Side-chain replacements in a minibinder against a STAS/SEC14 domain-containing protein

The target was a STAS/SEC14 domain-containing protein from Chondromyces apiculatus DSM 436.

Target sequence: MREIYRSDYNVIAVDDERRLVRRTRTALPYPSFAEIGDIMEEMMRALGTLDRARHVQLADVRLGPPRNDAAFEQFIAPFTQQLYRGFRRCAILVKTHAGRLQFTRILNHGGYEHVQVHLDEVTAMAWLLSPSIPPRPPR

Starting binder sequence: MTKEEEEILAGAVKGFSEIAEENPDDPKKALKEIAKLKEELSKKFPEMAKILGKFALRYFRFYFLN

Computed backbone of the complex, before any changes:
């Protein structure tokens, strides 16, 4: 895999043969909201080097510390949506059922048929790489 | 940043994203409405005007550029 981005918070790598983007969240808690905005801009710039429409994304966020305060969820939701927009398919790999409910809530308002939340990596990868007709990406 | 400031910024970001989502095919209208919300919030919270402006522009770029 070819690494395209690394910070204390996220690693992004690309498998060019499978057209697979893997985004791995580290265990480091996010800093201030202002700094989170900067982190997201860095990742968006790195992803801007890719034709998202030709790629699938596995977002492995299992190590991310849980954080469920209302201000944070409201703040992070639009950033989270922008990380998945335009990919052919996205699978979000979470550690717990509570994490699955949180990501479902964050994504609920956008018609994200191309995004699924999974607890199991094998199942997530099988769906991402399926030869079936993928749903249209939203916007 | 204080907890109150975090709540204000989170509310602003929600507002910016909602405006963008309501106007997916009209970036000029979306920018105008985002700028209006940013100016209204900056008037209420003058100490946050710089960060509100930064996030307003950032969210417009996320939705309509690249």
């Amino acid at each position: 895999m070819r690494e395209i981005y690394r910070s204390d918070y996220n690693v992004i790598a690309v498998d060019d043969e499978r057209r697979l983007v893997r985004r791995t969240r580290t265990a480091l808690p996010y800093p201030s909201f202002a700094e989170i905005g900067d982190i997201m801009e860095e990742m968006m710039r790195a992803l801007g080097t890719l034709d998202r429409a030709r790629h699938v994304q596995l977002a492995d966020v299992r190590l991310g510390p849980p954080r469920n305060d209302a201000a944070f969820e409201q703040f992070i939701a639009p950033f989270t949506q922008q990380l998945y927009r335009g990919f052919r398919r996205c699978a979000i790999l979470v550690k717990t059922h509570a994490g699955r409910l949180q990501f479902t809530r964050i994504l609920n308002h956008g018609g994200y048929e191309h995004v699924q939340v999974h607890l199991d990596e094998v199942t997530a990868m099988a769906w991402l790489l399926s030869p079936s007709i993928p749903p249209r990406p939203p916007r | 940043m204080t907890k109150e400031e975090e709540e204000i910024l989170a509310g602003a970001v929600k507002g910016f994203s909602e405006i963008a989502e309501e106007n997916p095919d009209d970036p000029k209208k979306a920018l105008k409405e985002i700028a209006k919300l940013k100016e209204e919030l900056s008037k209420k919270f003058p100490e946050m005007a710089k960060i509100l402006g930064k996030f307003a522009l950032r969210y417009f770029r996320f939705y309509f550029l690249n």

All structures and effects on binding described here were predicted by computer, not measured.

1. The first design carried K43E/F62L. The binder's Lys43, in helix 2, had no stable target contact, while Phe62, in helix 3, lay against the target's Met40, Glu41, Met44, Phe79 and Gln82. In this binder, the pair boosted predicted binding and was kept in the parent sequence, the best design so far. Leu62 traded the target's Met40 and Glu41 for Pro78, and Glu43 made no lasting contact. Leucine may have suited this largely nonpolar patch, but helix 1 contacts also shifted, leaving the cause open.

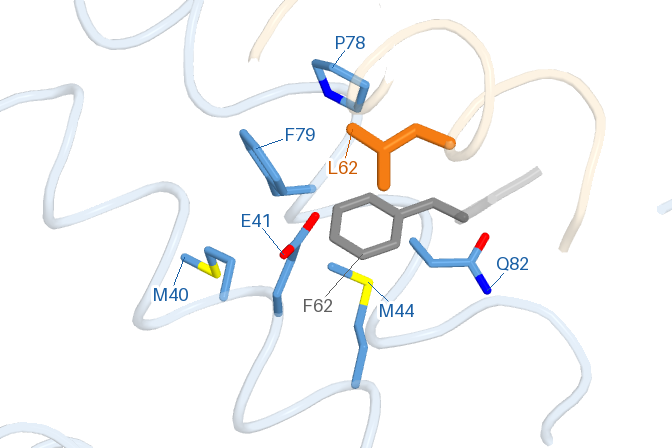
F62L beside the target's Met44, Pro78, Phe79 and Gln82, with the old side chain gray, the new one orange and target residues blue. The close-ups each come from a single predicted structure, whose polar contacts are dashed; some don't hold up in repeat predictions, and the text doesn't count them.

2. K14G/S17A changed helix 1, where Lys14 rested on the target's Gln74 and Ser17 grazed Gln74 and Pro78. Predicted binding got worse. Gly14 only brushed the target's Gln74, and Ala17 its Pro78. Glycine removed a contacting side chain and may also have loosened the helix.

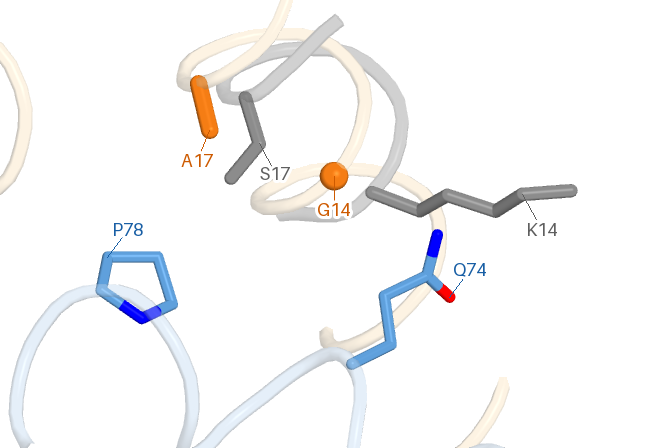
K14G/S17A near the target's Gln74 and Pro78.

3. S17A/R61K paired the same replacement of lightly contacting Ser17 with one at Arg61, in helix 3, which had no steady partner. The modelled variant bound far less favorably than the parent sequence. Ala17 settled against the target's Pro78, and Lys61 found no partner. Helix 1 lost its hold on the target's Ser32 and Phe33, but the contacts did not clearly explain so large a drop.

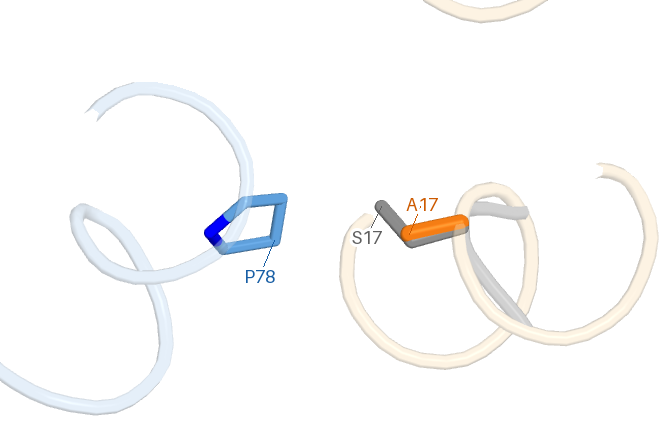
S17A beside the target's Pro78, with the old binder laid onto the new pose.

4. Y59I/R61K altered unpaired Arg61 along with Tyr59 of helix 3, which hydrogen-bonded to the backbone of the target's Phe75 and lay against Pro78 and Phe79. The pair rendered the binder much more potent in the prediction, and this design became the parent sequence. Ile59 touched the target's Phe79, Lys61 formed a salt bridge with its Glu41, and helix 1 shifted toward its Ala71, Gln74 and Phe75. R61K had also appeared in design 3, so a smaller residue at 59 may have let the binder seat differently.

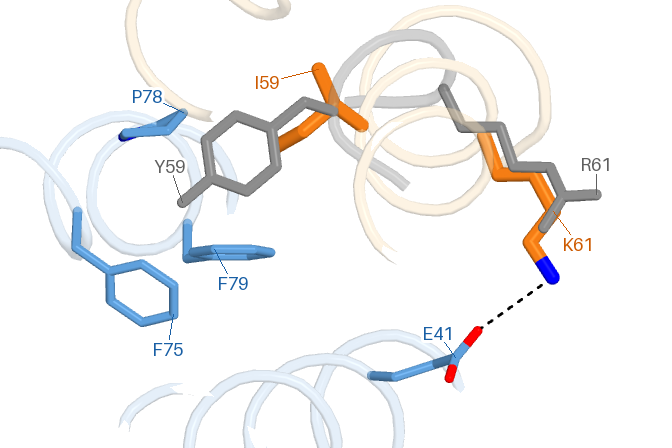
Y59I/R61K with the target's Glu41, Phe75, Pro78 and Phe79.

5. R58N/Y63T changed helix 3. Arg58 formed salt bridges with the target's Asp38 and Glu41 and leaned on Gly37 and Phe79, while Tyr63 met the target's Pro78. The predicted direction for binding was downward. Both new side chains only skimmed the target. Short, neutral asparagine could not replace the salt bridges, a likely source of the loss.

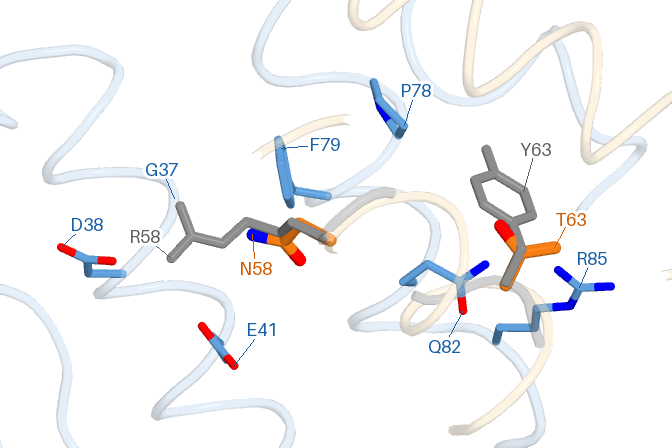
R58N/Y63T near the target's Asp38, Glu41, Pro78 and Phe79.

6. In E6W/K54N, Glu6 of helix 1 had touched the target's Phe33, and Lys54 of helix 3 had paired with its Asp38. In this binder, the replacements sharply reduced predicted binding. Trp6 spread across the target's Phe33, Ala71, Phe72 and Phe75, but Asn54 lost contact. The lost charge pair may have outweighed the aromatic packing, or the bulky ring may have been a burden itself.

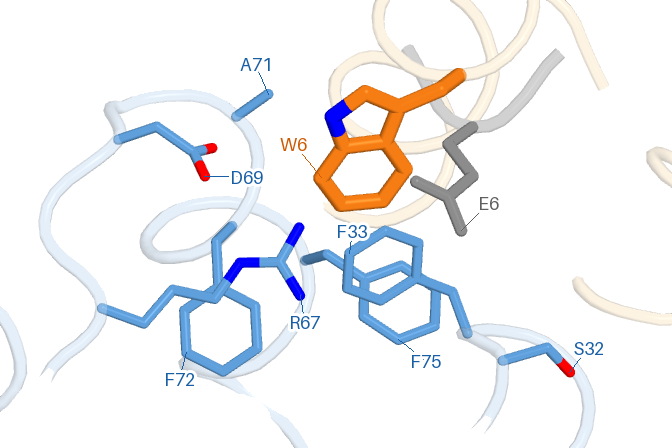
E6W among the target's Phe33, Ala71, Phe72 and Phe75.

7. K61R/L62F restored starting residues where Lys61 paired with the target's Glu41 and Leu62 lay against its Met44, Pro78, Phe79 and Gln82. Predicted binding stayed about where it was, and the parent sequence was retained. Arg61 kept the salt bridge, and Phe62 regained its original contacts. Either positive residue, and either hydrophobic one, appeared to serve, which pointed toward Y59I as the important part of design 4.

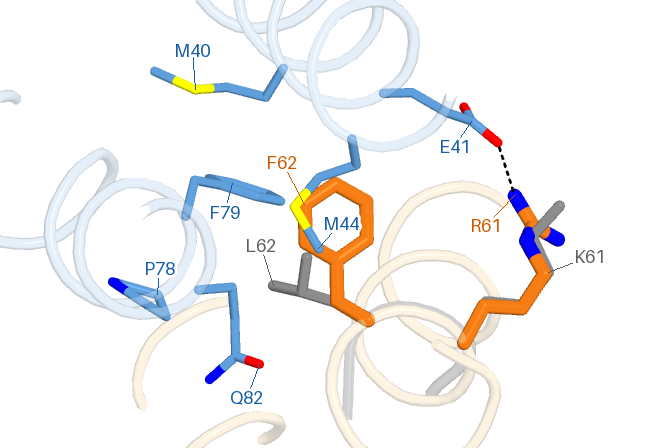
K61R/L62F with the target's Met40, Glu41, Met44 and Phe79.

8. V13R/S17A changed helix 1, where Val13 sat against the target's Phe75 and Pro78, and Ser17 against Pro78. In the models, the variant bound far less favorably than the parent sequence. It could not be placed reliably on the target, so its contacts were unknown. A long, charged arginine was probably a poor match for the nonpolar surface under valine.

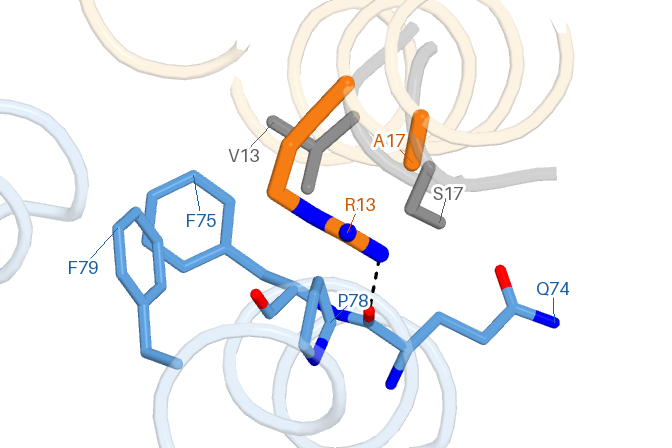
V13R/S17A with the target's Gln74, Phe75, Pro78 and Phe79.

9. M1L/I59M replaced the binder's terminal Met1, which grazed the target's Phe33, and Ile59, which touched its Phe79. The pair left the binder neither clearly more nor less potent in the prediction. Leu1 had no stable contact, while Met59 reached the target's Pro78 as well as Phe79. Another aliphatic side chain evidently could fill this place.

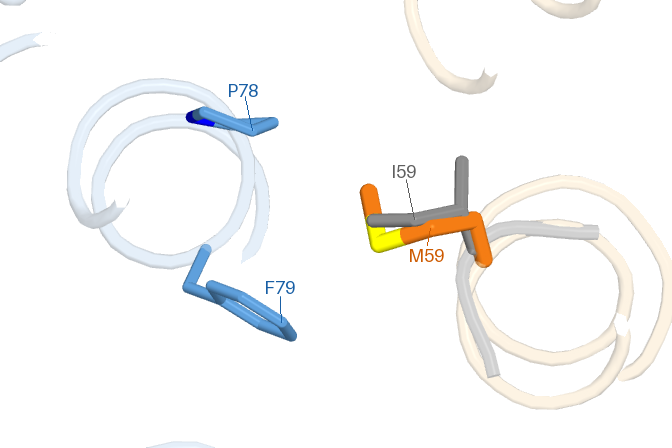
I59M beside the target's Pro78 and Phe79.

10. G11N/L62W enlarged Gly11 of helix 1, whose backbone hydrogen-bonded to the target's Gln74, and Leu62, on the patch around the target's Met44 and Phe79. Computed binding moved downward. Asn11 also hydrogen-bonded to Gln74, and Trp62 met the same residues as phenylalanine had, while the binder's Tyr63 left the target's Pro78. Crowding at either site was possible, though the contacts did not settle it.

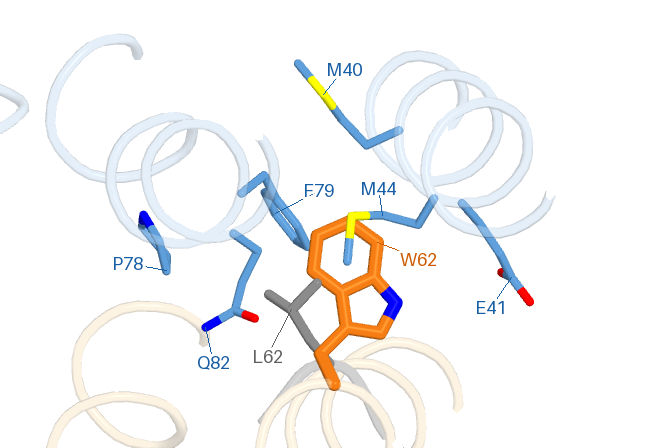
L62W among the target's Met40, Glu41, Met44, Phe79 and Gln82.

11. S17A/L62F changed Ser17 and Leu62, both of which touched the target's Pro78. In this binder, the pair did not appreciably alter predicted binding. Ala17 kept that contact, and Phe62 again reached the target's Met40 and Glu41. Alanine thus seemed tolerable at 17, suggesting that the earlier losses involving S17A depended on the accompanying replacements or the parent sequence.

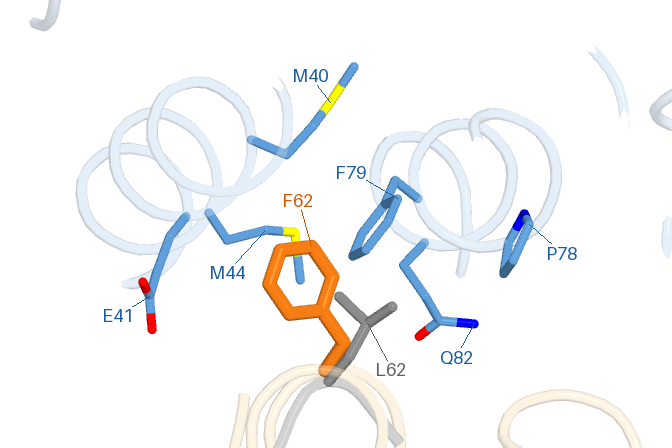
L62F against the target's Met40, Glu41, Met44, Phe79 and Gln82.

12. A10R/V13D put charges into helix 1, where Ala10 nestled against the target's Ala71, Gln74 and Phe75, and Val13 against its Phe75 and Pro78. Predicted binding got much worse. No dependable arrangement of the complex emerged. Together with design 8, this suggested that the close, mostly nonpolar fit here had little tolerance for charge of either sign.

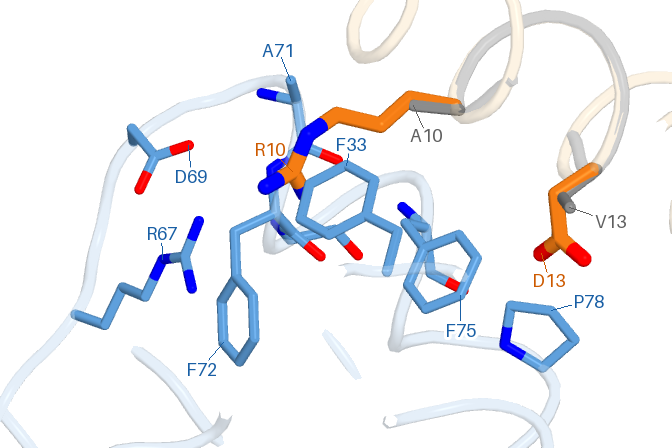
A10R/V13D near the target's Ala71, Phe75 and Pro78, with the variant laid onto the earlier design's pose.

13. K54R/L62Y replaced Lys54, the partner of the target's Asp38, and Leu62, beside its Met44 and Phe79. The modelled variant bound less favorably than the parent sequence. Arg54 lost the salt bridge and merely brushed the target's Ala34, while Tyr62 hydrogen-bonded to the backbone of its Glu41. Keeping a positive charge did not preserve the pairing, whose loss may have mattered more than the new bond.

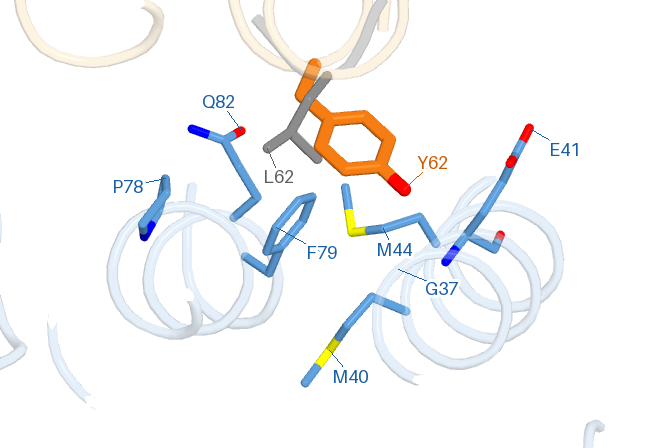
L62Y with the target's Glu41, Met44, Phe79 and Gln82.

14. A10S/N66A changed Ala10, against the target's Ala71, Gln74 and Phe75, and the binder's terminal Asn66, which had no steady contact. The pair left predicted potency essentially unchanged. Ser10 hydrogen-bonded to the target's Gln74 and the backbone of Ala71 and Phe75, while Ala66 stayed free. A small polar group apparently fitted, perhaps because its new bonds only repaid the cost of shedding water.

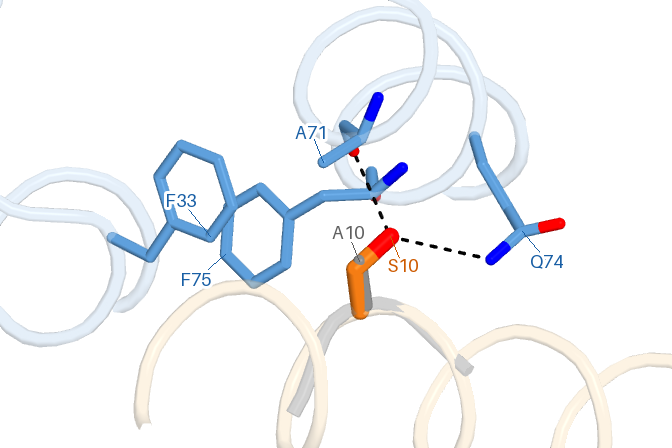
A10S beside the target's Ala71, Gln74 and Phe75.

15. I59V/Y63L trimmed Ile59, on the target's Phe79, and Tyr63, on its Pro78. Predicted binding showed no clear movement. Val59 only grazed the target's Phe79, and Leu63 its Gln82 and Arg85. Neither original contact seemed essential, making the loss of Arg58 the likelier explanation for design 5.

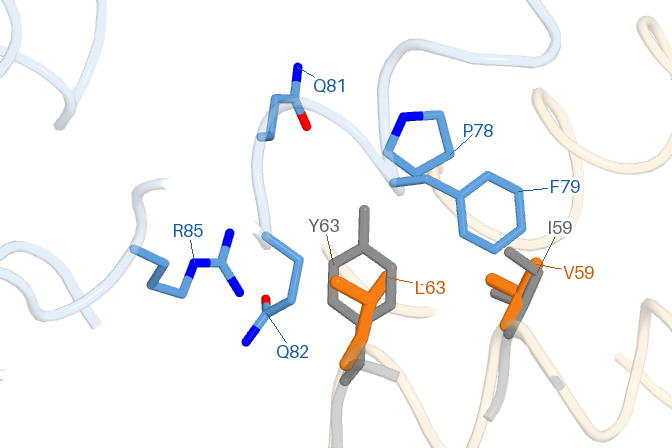
I59V/Y63L near the target's Pro78, Phe79, Gln82 and Arg85.

16. G11N/V13Q placed amides at Gly11, whose backbone bonded to the target's Gln74, and Val13, which lay on its Phe75 and Pro78. In this binder, the pair reduced predicted binding. Asn11 hydrogen-bonded to Gln74, and Gln13 to the backbone of Phe75, while the binder's Ile59 lost the target's Phe79. Burying polar glutamine may have been costly, although G11N, shared with design 10, could also have been responsible.

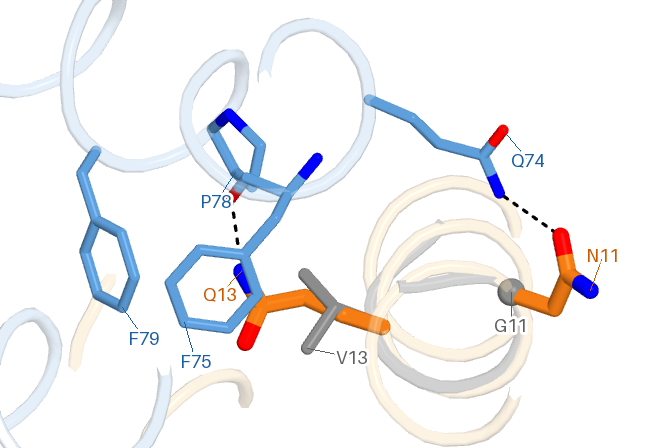
G11N/V13Q with the target's Gln74, Phe75, Pro78 and Phe79.

17. L9T/Y63K changed Leu9 of helix 1, against the target's Phe75, and Tyr63, against its Pro78. Computed binding remained about the same. Thr9 touched the target's Phe33 and Phe75, Lys63 skimmed its Pro78, Gln81 and Arg85, and the binder's Glu6 gained a salt bridge with the target's Arg67. Positions 9 and 63 appeared forgiving, probably because they lay toward the rim of the interface.

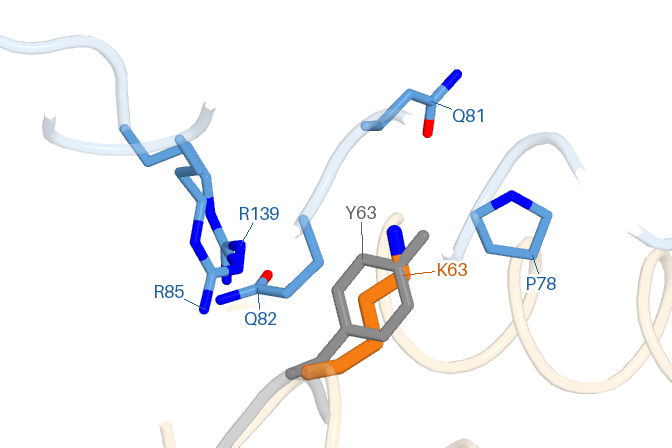
Y63K near the target's Pro78, Gln81 and Arg85.

18. K54L/R58P replaced Lys54, paired with the target's Asp38, and Arg58, paired with its Asp38 and Glu41. The variant was predicted to bind far less favorably than the parent sequence. Neither Leu54 nor Pro58 held a stable contact. Losing these salt bridges was the likely cause, and proline may also have distorted helix 3.

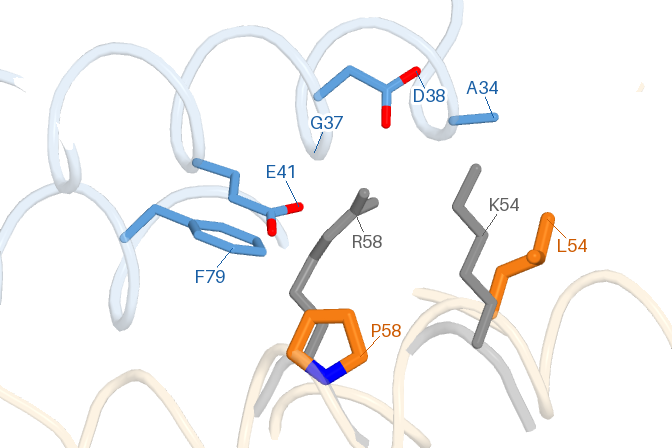
K54L/R58P near the target's Gly37, Asp38, Glu41 and Phe79.

19. E21M/L52I changed Glu21 of helix 1, which brushed the target's Gln81, and Leu52 of helix 3, which had no lasting contact. The pair made the binder no more or less potent to any clear degree in the prediction. Met21 still only skimmed Gln81, and Ile52 gained no partner. Both probably lay too far from the main contact surface to matter.

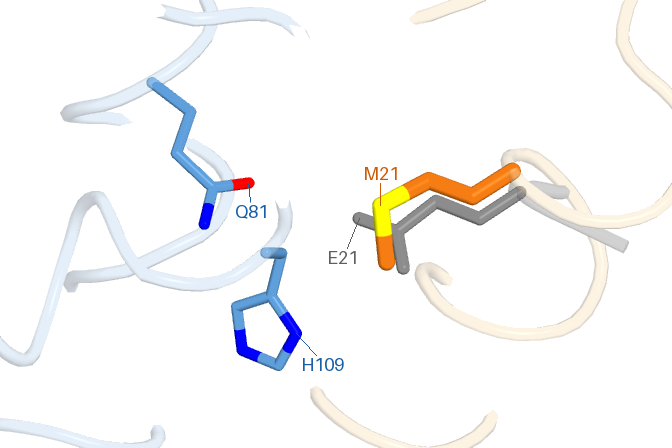
E21M near the target's Gln81 and His109.

The best overall was design 4, which carried K43E/Y59I/R61K/F62L and was predicted to bind far better than the starting binder, in a confidently modelled complex.

Final binder sequence: MTKEEEEILAGAVKGFSEIAEENPDDPKKALKEIAKLKEELSEKFPEMAKILGKFALRIFKLYFLN

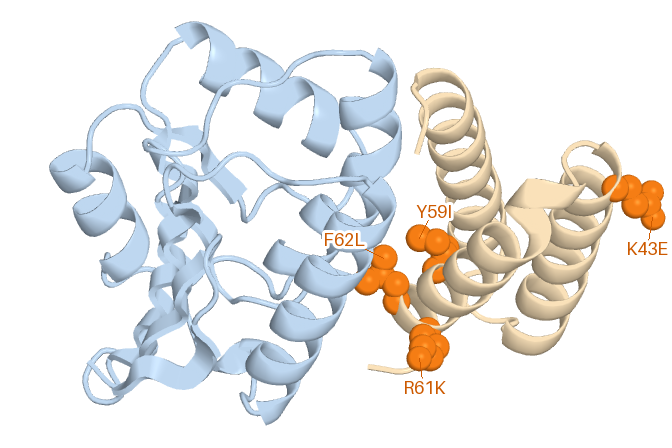
The whole final complex, with the target pale blue, the binder pale orange and the side chains that differ from the start as orange spheres.

Because replacements came in pairs, the preferences at single positions remain inferences. The predictions favored a positive face on binder helix 3 opposite the target's Asp38 and Glu41, with lysine at 54, arginine at 58, and lysine or arginine at 61. Every design that broke the salt bridges from 54 or 58 fared worse. Around the target's Phe79, they favored an aliphatic residue at binder position 59 (isoleucine, methionine or valine) and leucine or phenylalanine at 62. The binder's Phe55 also lay on this surface but was never varied.

On helix 1, the predictions favored compact side chains facing the target's Ala71, Gln74, Phe75 and Pro78: alanine or serine at 10, glycine at 11 and valine at 13. Binder positions 1, 9, 21, 52, 63 and 66 tolerated the replacements in designs that matched the parent sequence. The models argued against charges at 10 and 13, against proline within helix 3 and, less firmly, against glycine at 14 and tryptophan or tyrosine at 62. Extra contacts or hydrogen bonds alone did not ensure better predicted binding.